The target is a bacterial DUF488 domain-containing protein.

Target sequence: MLKLKRVYDGVSQQDGKRILVDGVWPRGIKKEDLEHDEWYKDIAPSADLRKWFDHDADKWEEFKKKYKKELKNQKELVDKIKEDADGHNVTLLYAAKETEHNQAVVIKEYIDGK

Starting antibody Fv, numbered sequentially along each chain: VH: QVQLQESGPGLVKPSETLSLTCTVSGFQIRLNRAHWVRQAPGKGLEWLGVIENPGTTYYNTPFTSRLTISVDTSKNQFSLKLSSVTAADTAVYYCARMFFRFFDHWGQGTLVTVSS VL: EIVLTQSPDFQSVTPKEKVTITCRASQSVSNYLHWYQQKPDQSPKLLIKHATTLESGIPSRFSGSGSGTDFTLTINSLEAEDAATYYCQQSYNYPFTFGQGTKLEIK

Predicted complex (target, then binder):
Amino acid sequence: MLKLKRVYDGVSQQDGKRILVDGVWPRGIKKEDLEHDEWYKDIAPSADLRKWFDHDADKWEEFKKKYKKELKNQKELVDKIKEDADGHNVTLLYAAKETEHNQAVVIKEYIDGK
Amino acid sequence: QVQLQESGPGLVKPSETLSLTCTVSGFQIRLNRAHWVRQAPGKGLEWLGVIENPGTTYYNTPFTSRLTISVDTSKNQFSLKLSSVTAADTAVYYCARMFFRFFDHWGQGTLVTVSS
Amino acid sequence: EIVLTQSPDFQSVTPKEKVTITCRASQSVSNYLHWYQQKPDQSPKLLIKHATTLESGIPSRFSGSGSGTDFTLTINSLEAEDAATYYCQQSYNYPFTFGQGTKLEIK
């Protein structure tokens, strides 16, 4: 099962495999203090796309379309997440305070096929 | 630097409640877990339980009716209460930090003797 | 509950010899099997994490192998300071469990 969690929330045994999907390291957490099995830095939105979006809720639908196009170029990482989530829990970790309009939500939608 | 320190009474009377505190430093208590483990004299290690964020507890089966684990984030403390103790509960009690699913740091342990 | 069975329970060994300790799980624990060393009157100390990964600061004479149900801790060229009790521990599922321990003494 594919799950989403903020890096600032606590660790649970039910998280399963924990994968960080931010393009940059989360602020306020030392690298040695964040439990993560993988950091898929390259799956994150491009810097230009992230800057253009700038957490603007009015741009959310267009952001999803643009980011899904970028995800097509990350087939290897997407397929690894799909395989790991088949029969096991996988949690995508993200730093953003916005829990409904962030890149982890789009990755899950992409993998689930919308 | 990660540190854990157990504290509490070293002697508890039978039928009473054993109460211990684990004071932690060097890691964020809301991001990491500390577990309770005990060791009876001359015996092996026994996992007791954990409290996960946001407050879900998991206890080893023999202790589900007697054990309470809690956390106070403002004091950087984990607490353990074990009710209705007997001589079989005499042990060294440890708190240990779990990180990446292994115990990377342990407290020094505190001996609790259950005796009248 | 996942039972971990260590072998042997006790071993008296000569310095510089190779020592092998096994841990068998009653069901698969993947690589969520860890090894600890405990000296008398001390807290346990992590040696090997995730079956095979040596913890920082632990001498290279210690190694771990295995996955699933069968795991091995190896001490190549035993030193006198390695006299201790060794425990395997699984973190695959709650409740977490330890092996019964293996006590090593120096001849």
């Amino acid at each position: 099962m594919l799950k989403l969690k903020r890096v600032y929330d606590g660790v649970s045994q039910q998280d399963g495999k924990r994968i960080l999907v931010d393009g940059v390291w989360p602020r306020g957490i030392k690298k040695e203090d964040l439990e993560h099995d993988e950091w898929y830095k390259d799956i994150a939105p491009s810097a230009d796309l992230r800057k253009w979006f700038d957490h603007d809720a009015d741009k959310w639908e267009e952001f999803k379309k643009k980011y899904k196009k970028e995800l097509k170029n990350q087939k290897e990482l997407v397929d690894k997440i799909k395989e790991d989530a088949d029969g096991h829990n996988v949690t995508l970790l993200y730093a953003a305070k916005e829990t409904e309009h962030n890149q982890a939500v789009v990755i899950k939608e992409y993998i689930d096929g919308k | 630097q990660v540190q854990l320190q157990e504290s509490g009474p070293g002697l508890v009377k039978p039928s009473e409640t054993l109460s211990l505190t684990c004071t932690v430093s060097g890691f964020q208590i809301r991001l990491n877990r500390a577990h309770w483990v005990r060791q009876a004299p001359g015996k092996g290690l026994e996992w007791l339980g954990v409290i996960e964020n946001p407050g879900t507890t998991y206890y080893n089966t023999p202790f589900t009716s007697r054990l309470t684990i809690s956390v106070d984030t403002s004091k950087n403390q984990f607490s353990l209460k074990l009710s209705s103790v007997t001589a079989a509960d005499t042990a060294v009690y440890y708190c240990a930090r779990m990180f990446f699913r292994f115990f990377d740091h342990w407290g020094q342990g505190t001996l609790v003797t259950v005796s009248s | 509950e996942i039972v971990l069975t260590q072998s042997p329970d006790f071993q008296s060994v000569t310095p510089k010899e190779k020592v092998t300790i096994t841990c068998r799980a009653s069901q698969s624990v993947s690589n969520y099997l860890h090894w600890y060393q405990q000296k008398p009157d001390q807290s346990p100390k992590l040696l090997i994490k995730h079956a095979t990964t040596l913890e920082s600061g632990i001498p290279s004479r210690f190694s771990g192998s295995g996955s699933g149900t069968d795991f091995t801790l190896t001490i190549n060229s035993l030193e006198a300071e390695d006299a201790a009790t060794y425990y395997c521990q699984q973190s695959y599922n709650y409740p977490f469990t330890f092996g019964q321990g293996t006590k090593l003494e120096i001849k």

All structures and outcomes here are computed predictions, and none has been tested by experiment.

The first mutant combines heavy Q28S with light N93D, and it outperforms the starting design in silico. In CDR-H1, heavy Q28 hydrogen-bonds to the backbone of target G28, whereas the shorter serine uses its own backbone to bond to target D33. In CDR-L3, light N93 only grazes target Q13, and the aspartate makes no lasting contact. Heavy R33 also gains a hydrogen bond to target Q13. The new bonds may account for the gain, but neither mutation can be credited alone. Both are kept, and this mutant becomes the parent sequence on which further mutations are made.

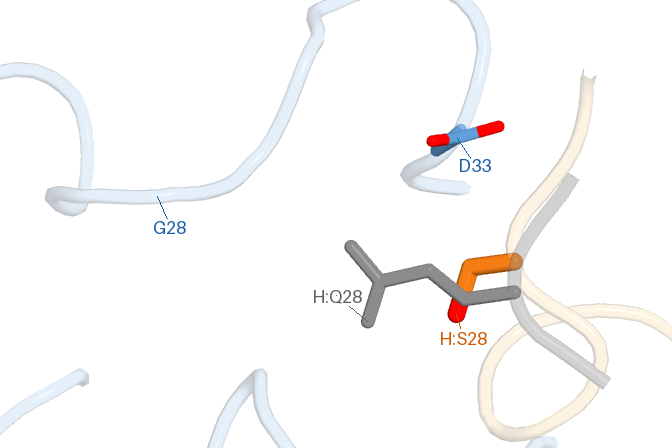
Heavy Q28S beside target G28 and D33, with the old side chain in gray, the new one in orange and target residues in blue. The close-ups each come from a single predicted structure, whose polar contacts are dashed; some don't hold up in repeat predictions, and the text doesn't count them.

Heavy G26Q with light Y94S has a strongly negative predicted effect. Heavy G26 in CDR-H1 has no stable contact to lose, but light Y94 in CDR-L3 rests against target Q13. The model cannot place the mutant reliably, so its contacts are unknown. Serine offers far less packing surface than a tyrosine ring, which makes the light mutation the likelier cause, although the pair does not isolate it. The parent sequence stays as it is.

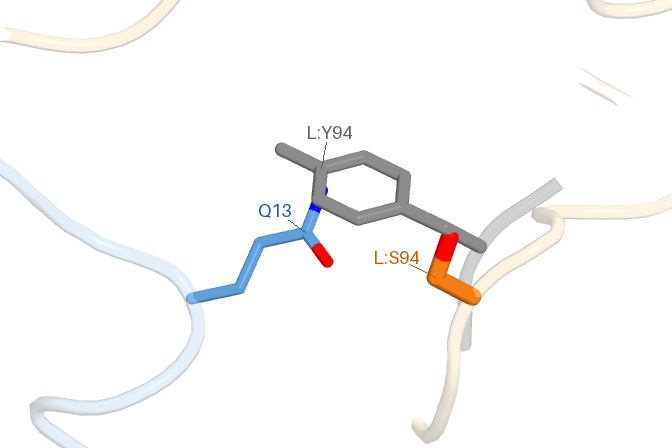
Light Y94S shown with target Q13.

Pairing heavy M98Q with light D93N is predicted to be harmless, with no clear benefit. Heavy M98 in CDR-H3 brushes target E35, and the glutamine lightly touches both target Q13 and E35. The light mutation restores the original asparagine and its faint contact with target Q13. Heavy R101 gains a salt bridge with target D37, yet that favorable-looking charge pair brings no net improvement. Neither mutation is retained.

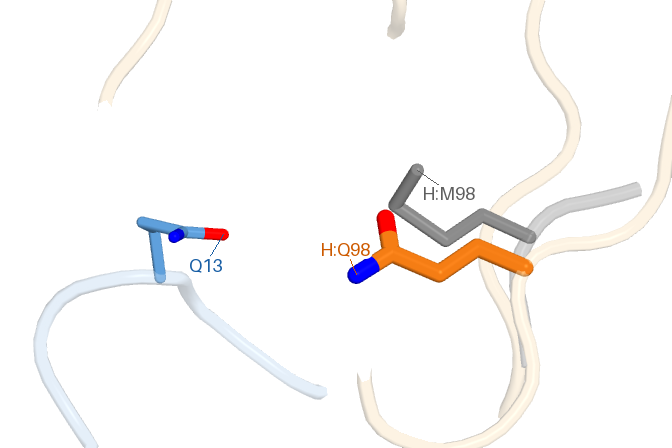
Heavy M98Q shown with target Q13.

With heavy G26Y alone, the modelled interaction is essentially unchanged. Neither the glycine nor the tyrosine holds a contact with the target, so this part of CDR-H1 appears to lie outside the interface, where a large ring has nothing to pack against. The parent sequence keeps its glycine.

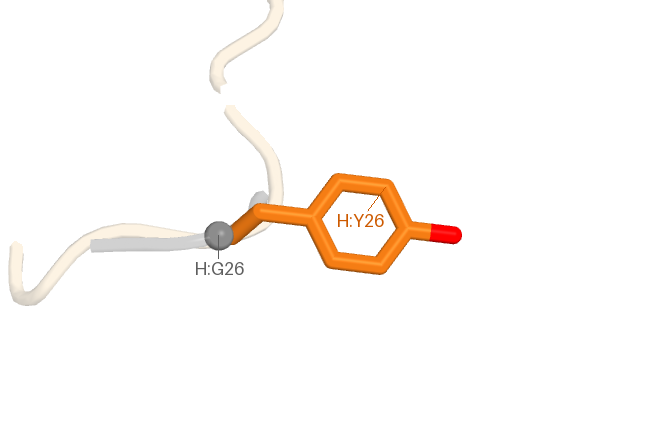
Heavy G26Y, with no target residue near enough to be drawn.

Heavy G26A performs on a par with the parent sequence in silico. Alanine, like glycine, stays out of steady contact with the target, and it is not adopted. Since both a small and a large side chain are tolerated here, light Y94S looks still more likely to explain the loss seen when it accompanies heavy G26Q.

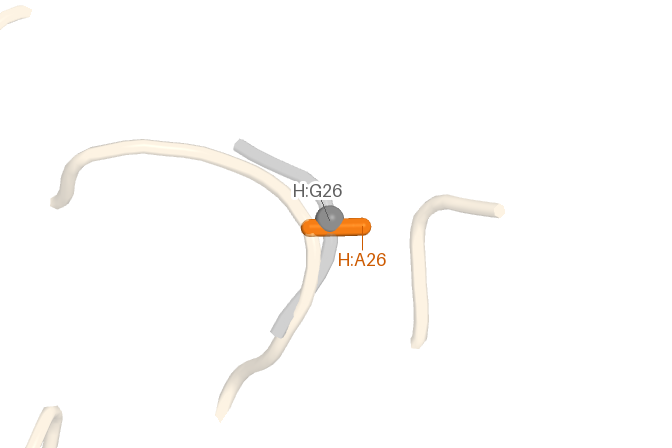
Heavy G26A, with no target residue close enough to appear.

The mutant carrying heavy S28G and heavy R97Y is much less likely to bind, by the model. In the parent sequence, the backbone of heavy S28 bonds to target D33, and heavy R97 at the base of CDR-H3 just reaches target E32. No dependable bound arrangement emerges for the mutant. Glycine could loosen CDR-H1, and tyrosine could disturb the footing of CDR-H3, but these modest contacts do not explain so large a loss. Both mutations are dropped.

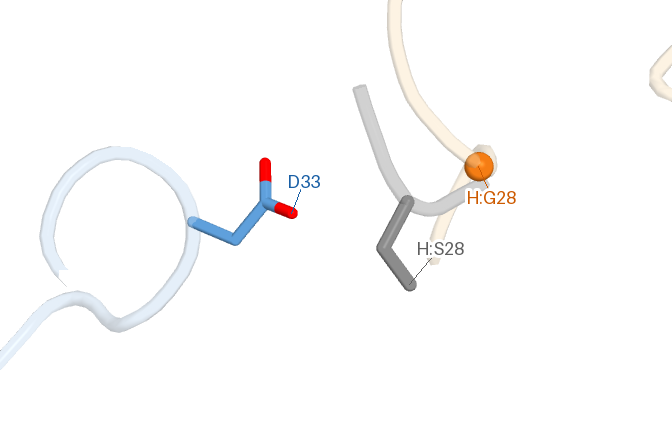
Heavy S28G near target D33, with the mutant laid onto the pose of the parent sequence.

Heavy E52Y together with heavy F99M underperforms by a wide margin in silico. Heavy E52 in CDR-H2 lies against target S12 and hydrogen-bonds to it and to the backbone of target Q13. Heavy F99 in CDR-H3 spreads its ring across target E32, D33, L34 and E35. The model finds no convincing placement for the mutant, which is set aside. Losing either the carboxylate's hydrogen bonds or the flat, rigid ring could be responsible.

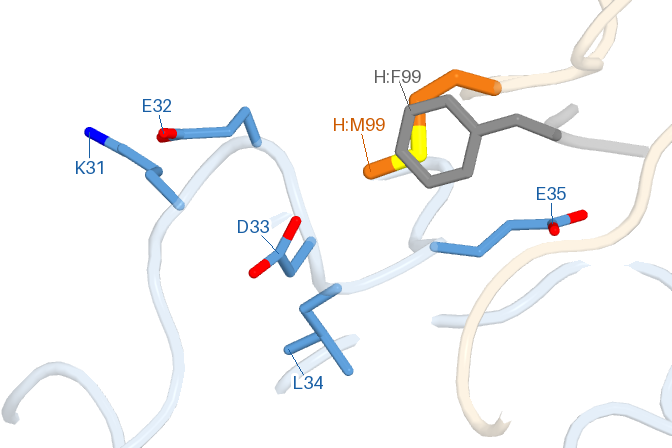
Heavy F99M shown with target K31, E32, D33, L34 and E35.

On its own, heavy F99N is predicted to be very harmful. A small polar amide replaces the ring that covers target E32 through E35, and the complex can no longer be modelled with confidence. This single mutation shows that the position matters in its own right. Although that stretch of the target is mostly acidic, its leucine and the carbon portions of its other side chains probably favor a broad nonpolar partner. The phenylalanine stays.

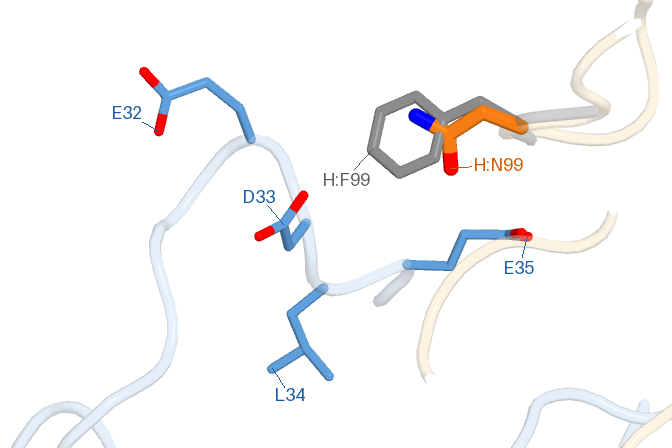
Heavy F99N overlaid on the pose of the parent sequence, with target E32, D33, L34 and E35.

With heavy L31D, the modelled interaction gets much weaker. This CDR-H1 leucine nestles against target Y8 and I29, while the aspartate mutant has no trustworthy docked position. The likely reason is that aspartate removes hydrophobic packing and brings a charge to a patch that cannot compensate for its lost water. The parent sequence retains leucine.

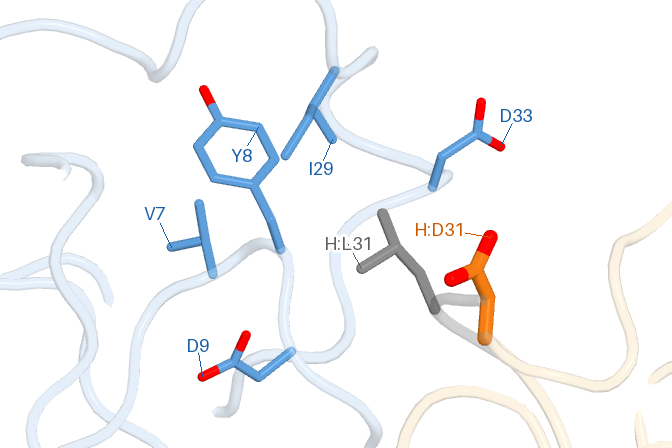
Heavy L31D shown with target V7, Y8, D9, I29 and D33.

Heavy F100L has a strongly positive predicted effect. The CDR-H3 phenylalanine packs against target E35 and H36 and bonds to E35 through its backbone. Leucine preserves all of this and extends the packing to target D37. Meanwhile, heavy N32 gains a hydrogen bond to target E35, and heavy S28 loses its bond to target D33. The smaller, branched side chain may fit this target loop better and let the neighboring antibody loop settle differently. Heavy F100L joins the parent sequence.

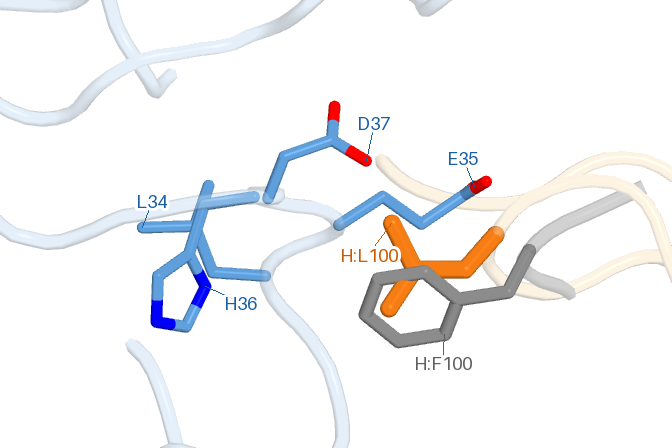
Heavy F100L shown with target L34, E35, H36 and D37.

Combining heavy E52N with heavy R101A makes binding far less likely, by the model. In the current parent sequence, heavy E52 bonds to target S12 and the backbone of Q13, and heavy R101 in CDR-H3 forms a salt bridge with target D37. The mutant's placement is too uncertain to yield contacts. Asparagine is shorter than glutamate and uncharged, and alanine cannot form a salt bridge, so either mutation could do the damage. Neither is carried forward.

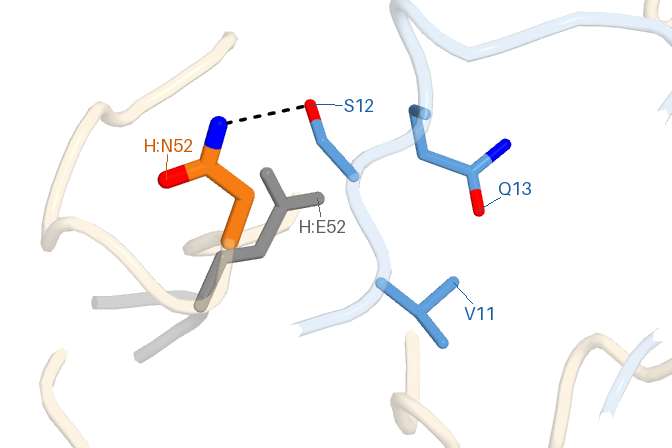
Heavy E52N shown with target V11, S12 and Q13.

The adjacent CDR-H1 mutations heavy R33N and heavy A34L are predicted to be helpful. By this stage heavy R33 has no persistent contact with the target, whereas the asparagine hydrogen-bonds to the backbone of target V11. A short amide may suit that backbone better than a long, flexible arginine. Heavy position 34 makes no steady target contact as either alanine or leucine, though it could alter packing within the antibody. The gain belongs to the pair, and both enter the parent sequence.

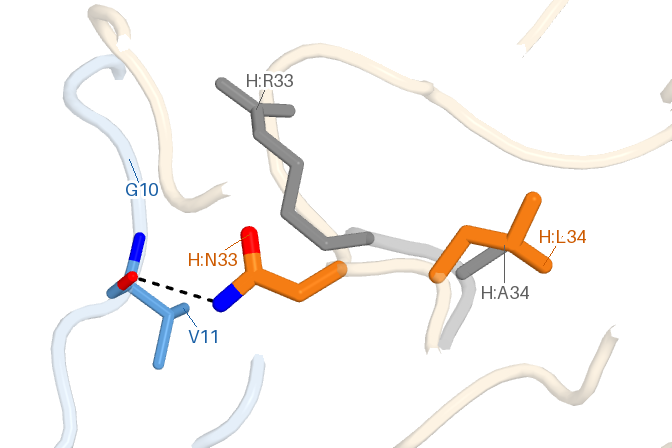
Heavy R33N and heavy A34L shown with target G10 and V11.

Heavy N32R plus light S91Q greatly underperforms the parent sequence in silico. Heavy N32 in CDR-H1 hydrogen-bonds to target E35 and the backbone of target D33. Arginine instead bonds to the backbone of target E32, forms a salt bridge with D33 and leans on E35. These contacts look attractive, but heavy R30 loses its bond to the backbone of target Y8, and heavy F99 comes away from target D33 and L34. Light position 91 in CDR-L3 keeps its backbone bond to target Q13. The bulkier arginine may be displacing its neighbors, although a contribution from the light mutation cannot be excluded. The mutant is not kept.

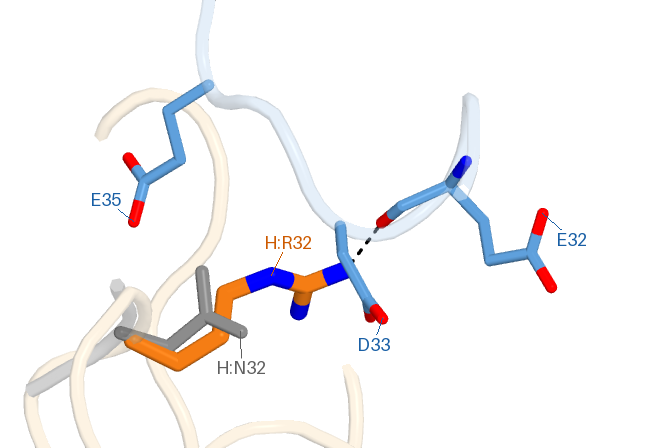
Heavy N32R shown with target E32, D33 and E35.

When heavy F99K is paired with heavy L100H, the modelled interaction gets far weaker. Lysine merely skims target D33 and E35, where the ring covers the whole stretch from E32 to E35. Histidine retains the backbone bond and packing with target E35 and adds a bond to the backbone of target E32, but it gives up leucine's packing on target H36 and D37. In CDR-H1, heavy L31 separates from target Y8 and I29, and heavy N32 loses its bond to the backbone of target D33. Polar groups facing this acidic surface apparently cannot replace the nonpolar fit, and the parent sequence is unchanged.

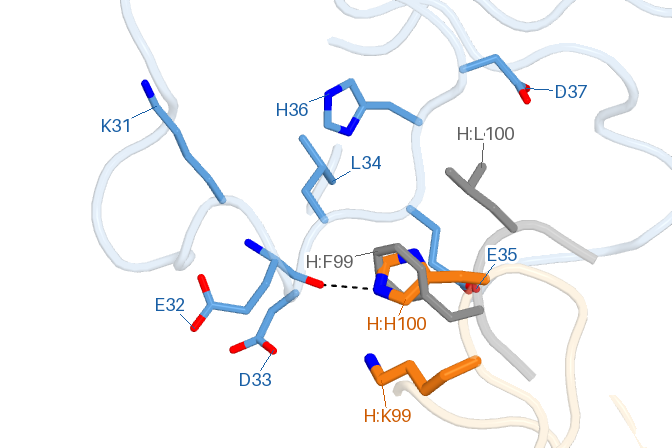
Heavy L100H and heavy F99K shown with target residues K31 through D37.

For heavy F27G with heavy F99R, the predicted effect is sharply negative. Heavy F27 in CDR-H1 has a glancing contact with target D33, which glycine lacks. The arginine bonds to the backbone of target E32 and packs against E32 and D33, but it no longer covers L34 and E35 as phenylalanine does. Heavy R30 loses its bond to target Y8, and heavy L31 again leaves target Y8 and I29. The result fits a need for the ring at heavy position 99, though removing heavy F27 might also unsettle CDR-H1. Both mutations are discarded.

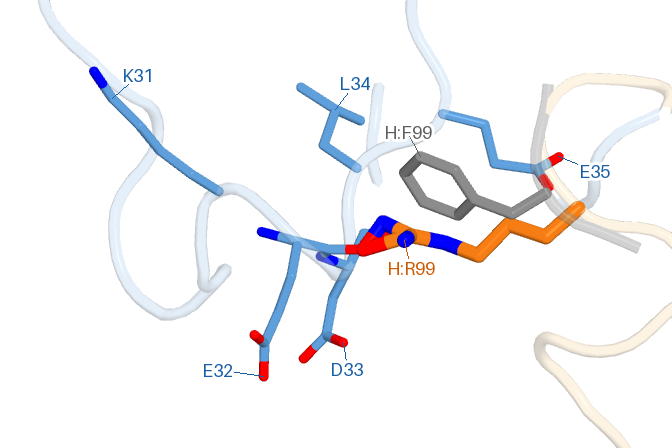
Heavy F99R shown with target K31, E32, D33, L34 and E35.

The best design overall carries heavy Q28S, R33N, A34L and F100L together with light N93D. It far outperforms the starting design in silico, and its interface is predicted with confidence.

Final sequence: VH: QVQLQESGPGLVKPSETLSLTCTVSGFSIRLNNLHWVRQAPGKGLEWLGVIENPGTTYYNTPFTSRLTISVDTSKNQFSLKLSSVTAADTAVYYCARMFLRFFDHWGQGTLVTVSS VL: EIVLTQSPDFQSVTPKEKVTITCRASQSVSNYLHWYQQKPDQSPKLLIKHATTLESGIPSRFSGSGSGTDFTLTINSLEAEDAATYYCQQSYDYPFTFGQGTKLEIK

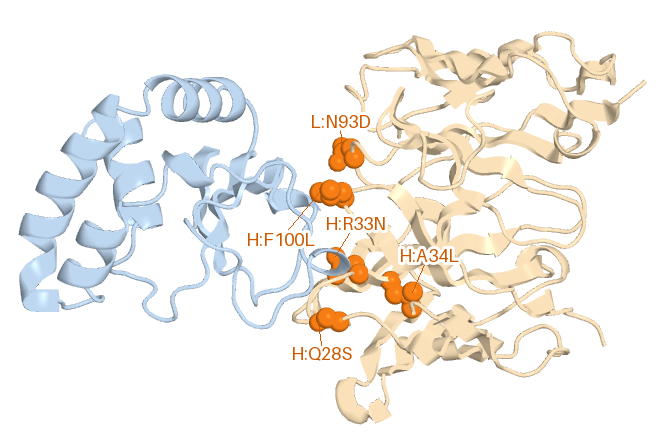
The whole final complex, with the target in pale blue, the antibody in pale orange and side chains that differ from the start as orange spheres.

The predictions favor a binder that meets this target with well-fitted nonpolar side chains, even where its surface is acidic. The clearest evidence supports leucine at heavy 31 against target Y8 and I29, phenylalanine at heavy 99 across target E32 to E35, and leucine over phenylalanine at heavy 100 along target E35 to D37.

Around that core, the favored design uses hydrogen bonds: heavy R30 to the backbone of target Y8, heavy N32 to target D33 and E35, heavy N33 to the backbone of target V11, and heavy E52 to target S12 and Q13. The light chain holds target Q13 with the backbones of light S91 and Y92 and the rings of light Y94 and F96. These preferences are less certain, because they rest on modelled contacts and paired mutations.

Heavy position 26 accepts alanine or tyrosine without predicted gain. The predictions argue against aspartate at heavy 31 and polar or positively charged replacements at heavy 99, and more tentatively against a long side chain at heavy 32 or the loss of heavy E52 or light Y94. They favor preserving the packing of heavy L31 and F99 over adding a salt bridge at its expense.